# Nanobody variants against lp_2149

The target is the UPF0223 protein lp_2149 from Lactiplantibacillus plantarum.

Target sequence: MKMPKHNDNYQYPLDETWTTAEIIKVTTFYQAIEAANEGTIATADLLAAYRDFKTVVPAKSEEKRLARDYEAASGYRIYQTMRAAQETNKQRFQYRD

Starting nanobody: QVQLQESGGGLVQPGGSLRLSCAASGFTQDNALESWVRQAPGEGREWVSTISGKDGETYYADSVEGRFTIARDNVKNTLYLLMDSLKSDDTAVYYCARSDILDNGWSDIYWGQGTQVTVSS

The site comprises a target strand, Asn9 to Pro13, nearby loop residues such as Leu14, and helical surfaces including Thr20, Ile23, Ile24, Gln31, Asp69 and Ala73. All structures and outcomes here are computed predictions, not assay measurements.

Numbering is sequential along each chain, not by an antibody scheme. Below, residues belong to the binder unless marked as the target's. Each design is made from, and compared with, the best design so far.

At the start, CDR3 lies along the target strand, with Gly105, Ser107 and Ile109 making backbone hydrogen bonds to target Leu14, Tyr12 and Tyr10, respectively. Leu33, Trp47, Thr50 and Tyr59 cover the helix around target Ile24.

## The CDR3 tip and its surroundings

Q: How does design 1 fare with p.Ile101Val, p.Asp103Arg and p.Trp106Leu?

A: The modelled interaction probably gets weaker, so the start stays. Trp106 originally lies against target Gln11, Tyr12, Pro13, Asp69 and Ala73, while Ile101 and Asp103 only graze the target. Leucine may be too small to replace that broad ring, but there is no reliable pose, and no mutation is isolated.

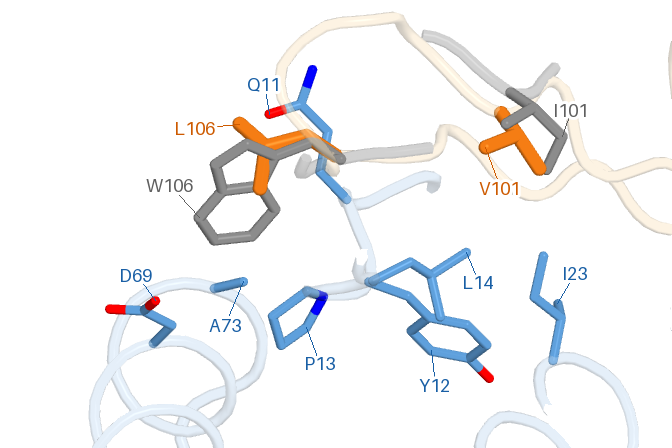
Mutations p.Trp106Leu and p.Ile101Val, with old side chains gray, new ones orange, and target residues, including Pro13, Leu14 and Asp69, blue. Dashes in these pictures mark polar contacts in a single prediction; some don't hold up in repeat predictions, and the text doesn't count them.

Q: What follows from p.Trp106His, p.Ser107His and p.Tyr110Asn in design 2?

A: The predicted interaction weakens, and the design is dropped. It shrinks the ring at 106, enlarges the residue against target Leu14, and replaces a tyrosine that brushes target Asn9. Lost packing and crowding are both plausible, though the binder cannot be placed with confidence.

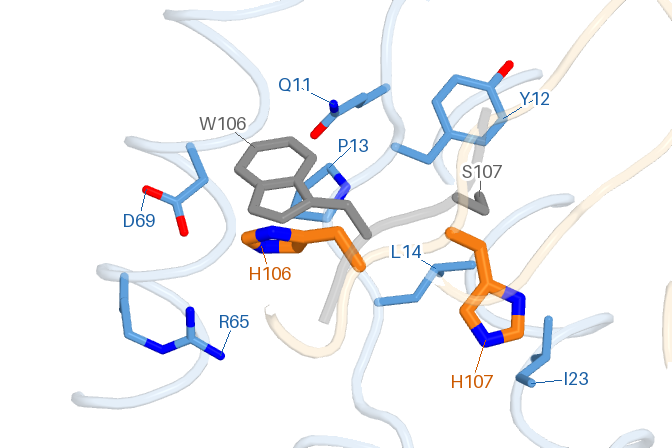
Mutations p.Trp106His and p.Ser107His near target Tyr12, Pro13, Leu14 and Asp69.

Q: Design 3 combines p.Thr50Val and p.Ser107Tyr. What happens?

A: Modelled binding is weaker, and neither is kept. Thr50 rests on target Ile24, and valine is similar in size. Tyrosine is the more drastic change and may not fit beside target Leu14, although no dependable pose confirms this.

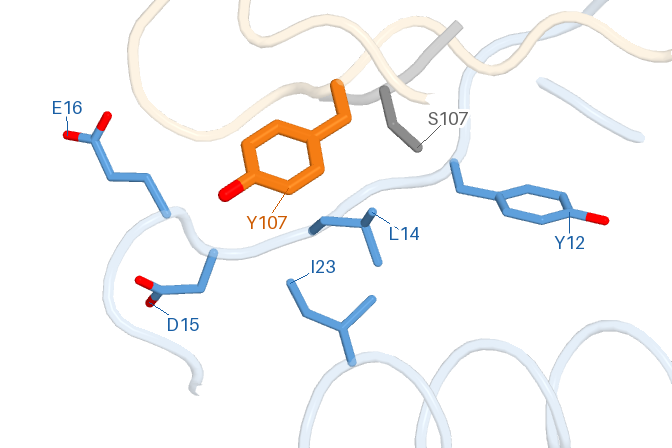
Mutation p.Ser107Tyr among target Tyr12, Leu14 and Ile23.

Q: What do p.Leu33Val, p.Trp106Leu and p.Ser107Ile do in design 4?

A: They weaken the modelled interaction and are discarded. Valine shortens a side chain that reaches target Thr20 and Ile23, leucine removes the ring at 106, and isoleucine branches beside the paired backbones. With the pose uncertain, any could contribute.

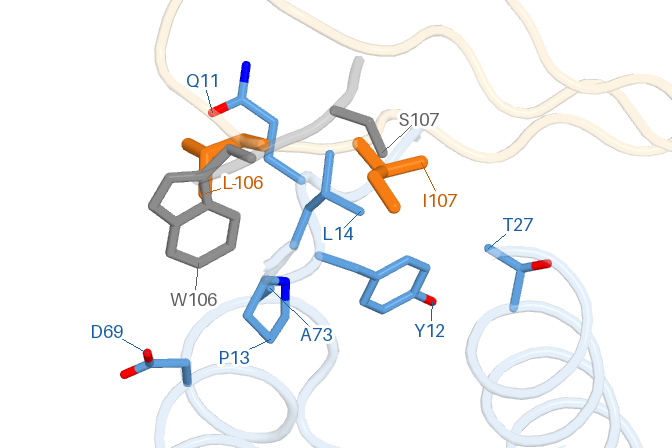
Mutations p.Trp106Leu and p.Ser107Ile with target Tyr12, Pro13, Leu14 and Ala73.

Q: What is the effect of p.Ser107Ala alone in design 5?

A: The modelled interaction gets stronger, making this the best design so far. Like serine, alanine bonds through its backbone to target Tyr12 and touches target Leu14. Since those contacts persist, the likely explanation is that a small nonpolar group suits this hydrophobic spot better than a hydroxyl.

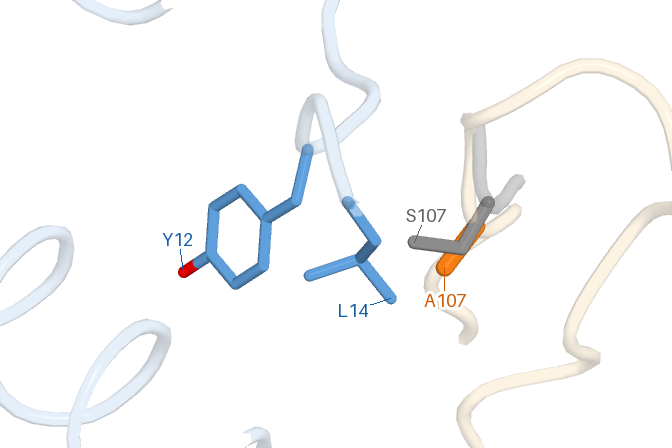
Mutation p.Ser107Ala beside target Tyr12 and Leu14.

## The paired strand and neighbouring loops

Q: Design 6 carries p.Asp30Glu, p.Glu34Asp and p.Ile101Leu. How does it compare?

A: Predicted binding is about the same, so design 5 stays. Positions 30 and 34 make no lasting target contact before or after. Leu101 skims target Leu14, as isoleucine does, and also target Ile23, apparently too lightly to matter.

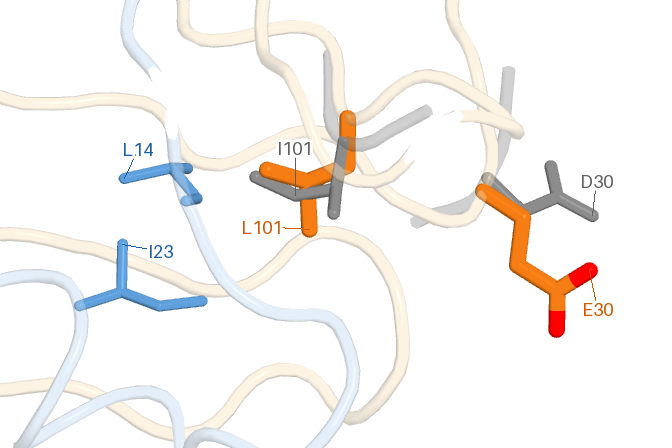
Mutations p.Ile101Leu and p.Asp30Glu, with target Leu14 and Ile23.

Q: Where do p.Gly105Leu and p.Tyr110Val leave design 7?

A: Its modelled interaction is weaker, and it is set aside. In design 5, Gly105 bonds to the backbone of target Leu14, while Tyr110 has no stable contact. Glycine's flexibility may help the loop settle, but without a trustworthy pose this remains an inference.

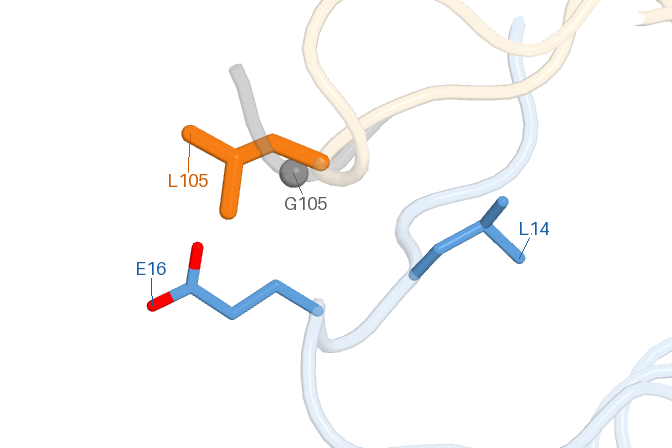
Mutation p.Gly105Leu near target Leu14 and Glu16.

Q: What does p.Ile109Leu do in design 8?

A: The modelled interaction becomes far stronger, and the mutation is carried forward. In design 5, Ile109 touches target Tyr12 but lacks the starting backbone bond to target Tyr10. Leu109 makes that bond and rests against both tyrosines. Elsewhere, Ser99 gains a hydrogen bond to target Tyr12, and Arg45 and Tyr95 reach target Asn7, though Ala107 loses contact with target Leu14. Moving the side-chain branch away from the backbone may ease strand pairing in this design.

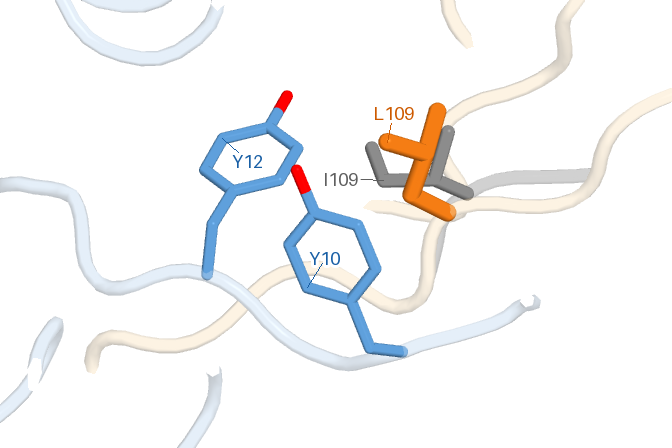
Mutation p.Ile109Leu against target Tyr10 and Tyr12.

Q: How does design 9 respond to p.Leu102His and p.Tyr110Asp?

A: Predicted binding weakens slightly, so design 8 stays. Tyr110 now lies against target Asn9, whereas aspartate only grazes target Asp8 and Asn9, and framework contacts with target Asn7 disappear. Reduced packing or neighbouring negative charges could explain the dip. Position 102 remains marginal.

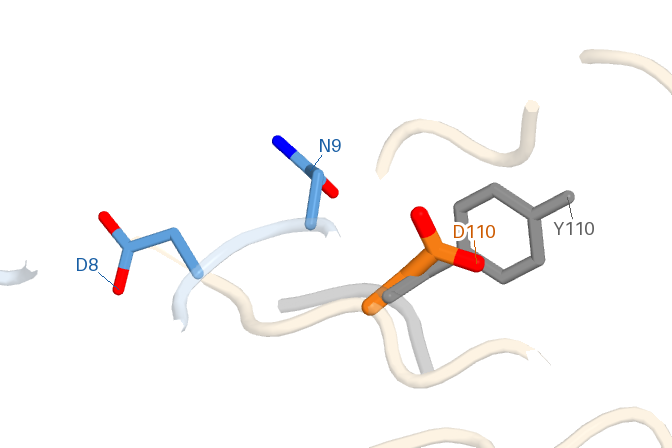
Mutation p.Tyr110Asp beside target Asp8 and Asn9.

Q: Design 10 introduces p.Asn104Asp. What results?

A: The modelled interaction hardly changes, and the mutation is not kept. Both residues make a backbone hydrogen bond to target Glu16, which may explain why the side chain matters little.

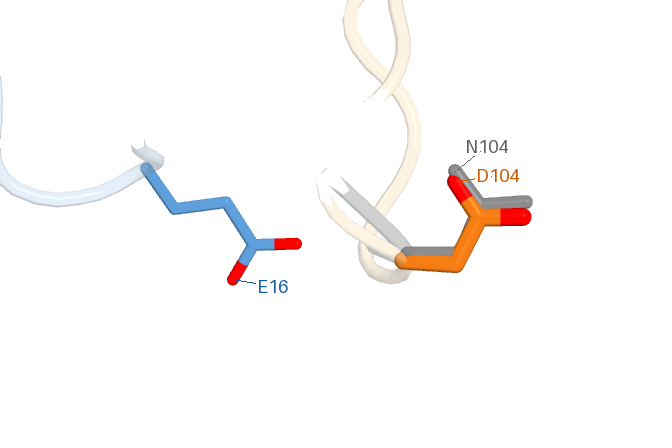
Mutation p.Asn104Asp next to target Glu16.

Q: What comes of p.Gly53Leu, p.Leu102His and p.Asp108Thr in design 11?

A: A stronger modelled interaction makes this the best design so far. Asp108's hydrogen bond to target Gln11 gives way to Thr108 packing against target Asn9, while framework contacts with target Asn7 are lost. Neither Leu53 nor His102 holds a target contact. Threonine's preference for strands is a plausible reason, but the three mutations are not separated.

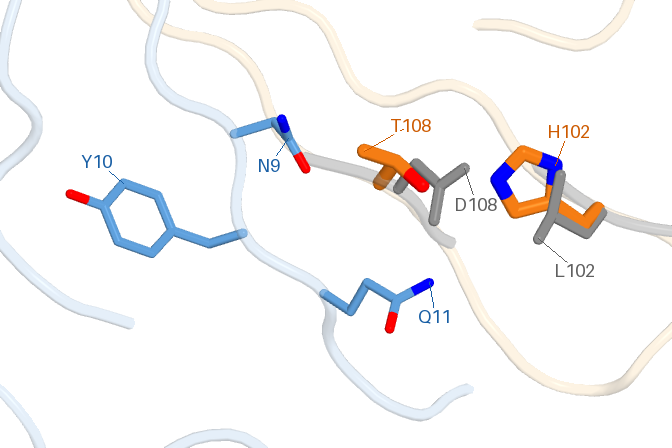
Mutations p.Asp108Thr and p.Leu102His with target Asn9, Tyr10 and Gln11.

## Both sides of the CDR3 turn

Q: How do p.Ser99Leu and p.His102Tyr affect design 12?

A: They strengthen the predicted interaction, and both are kept. Leu99 trades serine's hydrogen bond and packing with target Tyr12 for light contacts with target Tyr12, Ile23 and Thr27. Position 102 still has no steady partner. Meanwhile, Ala107 regains target Leu14, Thr108 bonds to target Gln11, and Gly42 bonds to target Arg92, so the benefit may be indirect.

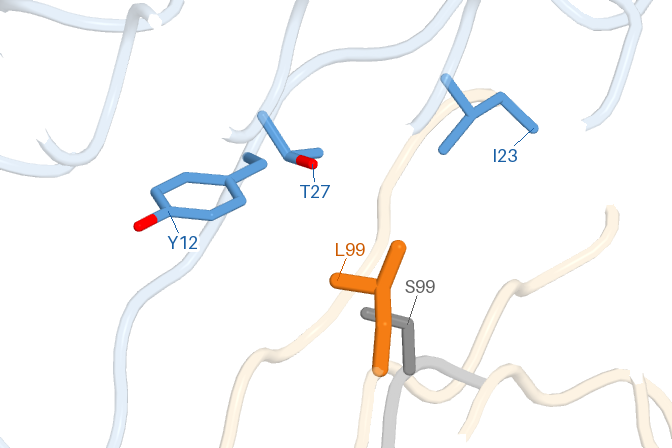
Mutation p.Ser99Leu near target Tyr12, Ile23 and Thr27.

Q: In this new background, what does p.Asn104Asp do for design 13?

A: Computed binding stays about level, and design 12 remains. Neither residue at 104 engages the target consistently. Trp111 gains a backbone bond to target Asp8, while Gly42 loses its bond to target Arg92.

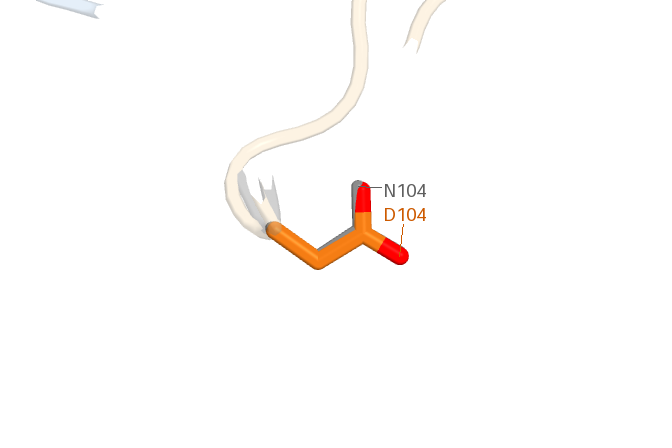
Mutation p.Asn104Asp, with no target residue close enough to draw.

Q: Design 14 brings together p.Leu33His, p.Ala107Leu and p.Tyr110Asn. What is the outcome?

A: The modelled interaction gets far weaker, and all are dropped. Each replaces a packing residue: Leu33 against target Thr20 and Ile23, Ala107 against target Leu14, and Tyr110 against target Asn9. No credible pose emerges, but crowding at 107 would fit the other bulky replacements there.

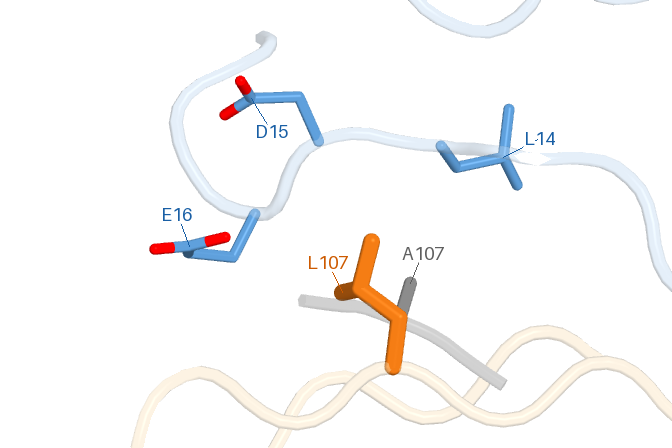
Mutation p.Ala107Leu near target Leu14, Asp15 and Glu16, with the old binder laid onto the new pose.

Q: How does design 15 fare with p.Gln29Ala, p.Leu53Lys and p.Leu109Ile?

A: There is little change in predicted binding, and nothing is carried forward. Positions 29 and 53 stay off the interface. Ile109 keeps the backbone bond to target Tyr10 and contact with target Tyr12, exchanging packing against target Gln31 for target Tyr10. Leucine's earlier advantage therefore seems to depend on context.

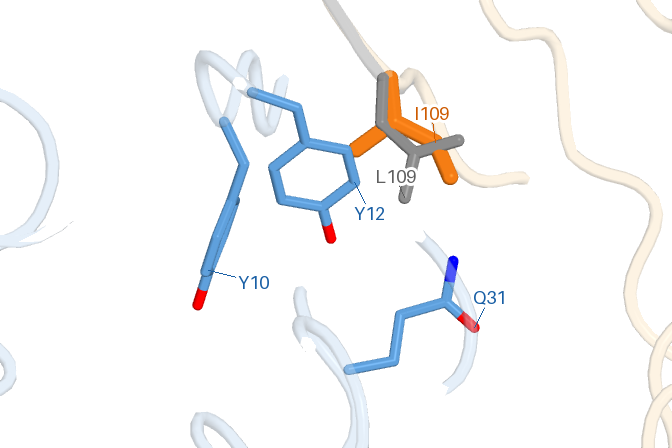
Mutation p.Leu109Ile with target Tyr10, Tyr12 and Gln31.

Q: What happens with p.Asp103Pro in design 16?

A: The modelled interaction is essentially unchanged, so design 12 stays. Aspartate has no lasting contact, and proline merely brushes target Glu16. This part of the loop appears to tolerate a constrained backbone.

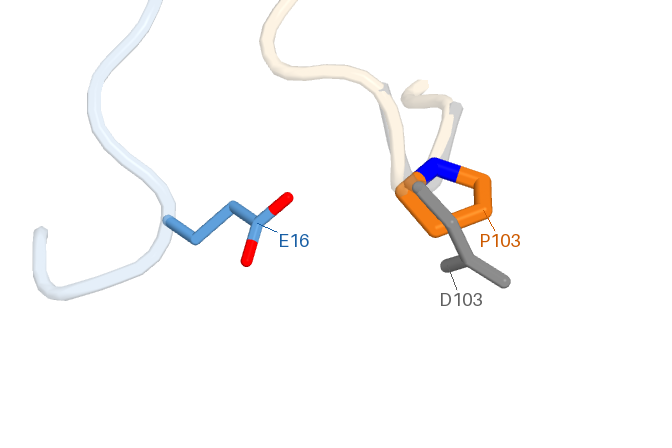
Mutation p.Asp103Pro near target Glu16.

Q: Design 17 pairs p.Gly105Leu with p.Thr108His. What follows?

A: Predicted binding gets weaker, and neither is retained. Leu105 preserves the backbone bond to target Leu14, and His108 moves threonine's hydrogen bond from target Gln11 to target Asn9. However, Trp106 loses its packing against target Gln11, Tyr12 and Pro13, suggesting that one or both mutations unseat it.

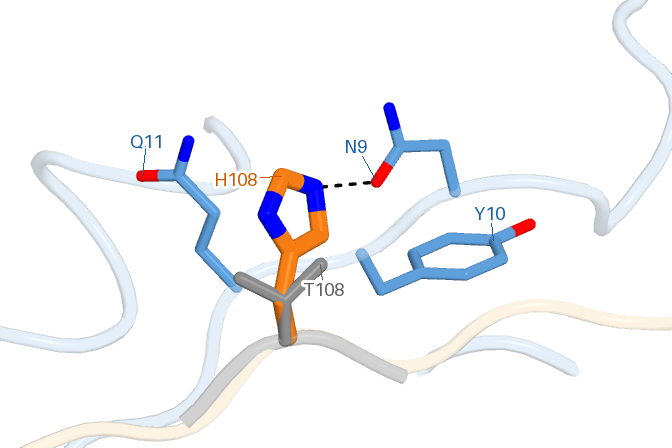
Mutation p.Thr108His beside target Asn9, Tyr10 and Gln11.

Q: What do p.Trp106Phe, p.Thr108Gln and p.Leu109Ser do in design 18?

A: Together they weaken the modelled interaction and are not kept. Phe106 does not reach target Ala73, Gln108 gives up packing against target Asn9 and Gln11, and Ser109 loses target Gln31. Both new polar side chains hydrogen-bond to the target backbone, apparently without making up for the lost packing.

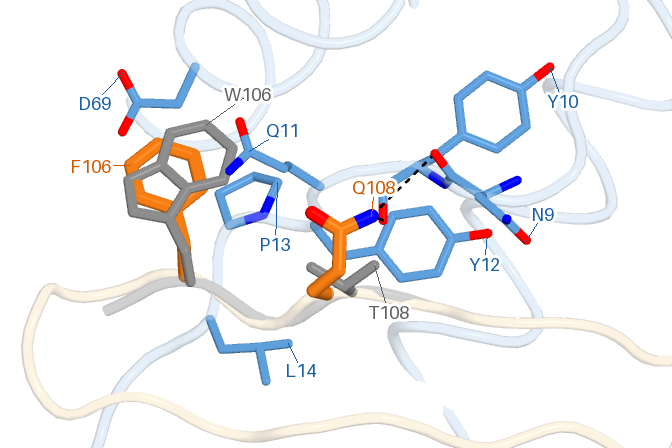
Mutations p.Trp106Phe and p.Thr108Gln with target Asn9 through Leu14 and Asp69.

## The whole interface

Design 12 is the overall best, with a confidently predicted interface and a far stronger modelled interaction than the start. It carries p.Gly53Leu, p.Ser99Leu, p.Leu102Tyr, p.Ser107Ala, p.Asp108Thr and p.Ile109Leu.

Final nanobody: QVQLQESGGGLVQPGGSLRLSCAASGFTQDNALESWVRQAPGEGREWVSTISLKDGETYYADSVEGRFTIARDNVKNTLYLLMDSLKSDDTAVYYCARLDIYDNGWATLYWGQGTQVTVSS

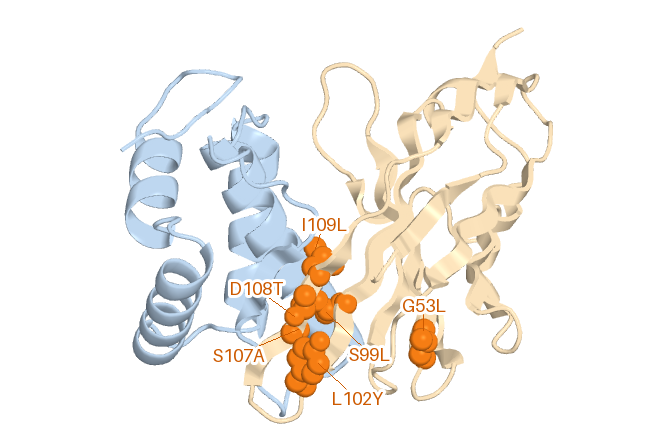
The final complex, with the target pale blue, the binder pale orange, and side chains that differ from the start as orange spheres.

The predictions favor a CDR3 whose backbone pairs with target Leu14, Tyr12 and Tyr10 through positions 105, 107 and 109. Single mutations support small, nonpolar alanine at 107 and hydrophobic leucine at 109, although isoleucine serves in one later combination. Evidence from combined mutations points to glycine at 105, a broad tryptophan ring at 106, compact threonine at 108 and tyrosine at 110. Leu33, Trp47, Thr50 and Tyr59 supply largely nonpolar packing against the target helix, while positions 103 and 104 tolerate the single mutations tried.

The predictions favor avoiding bulk at 105 and 107, smaller replacements for Trp106, and polar substitutions that trade packing along the strand for extra hydrogen bonds.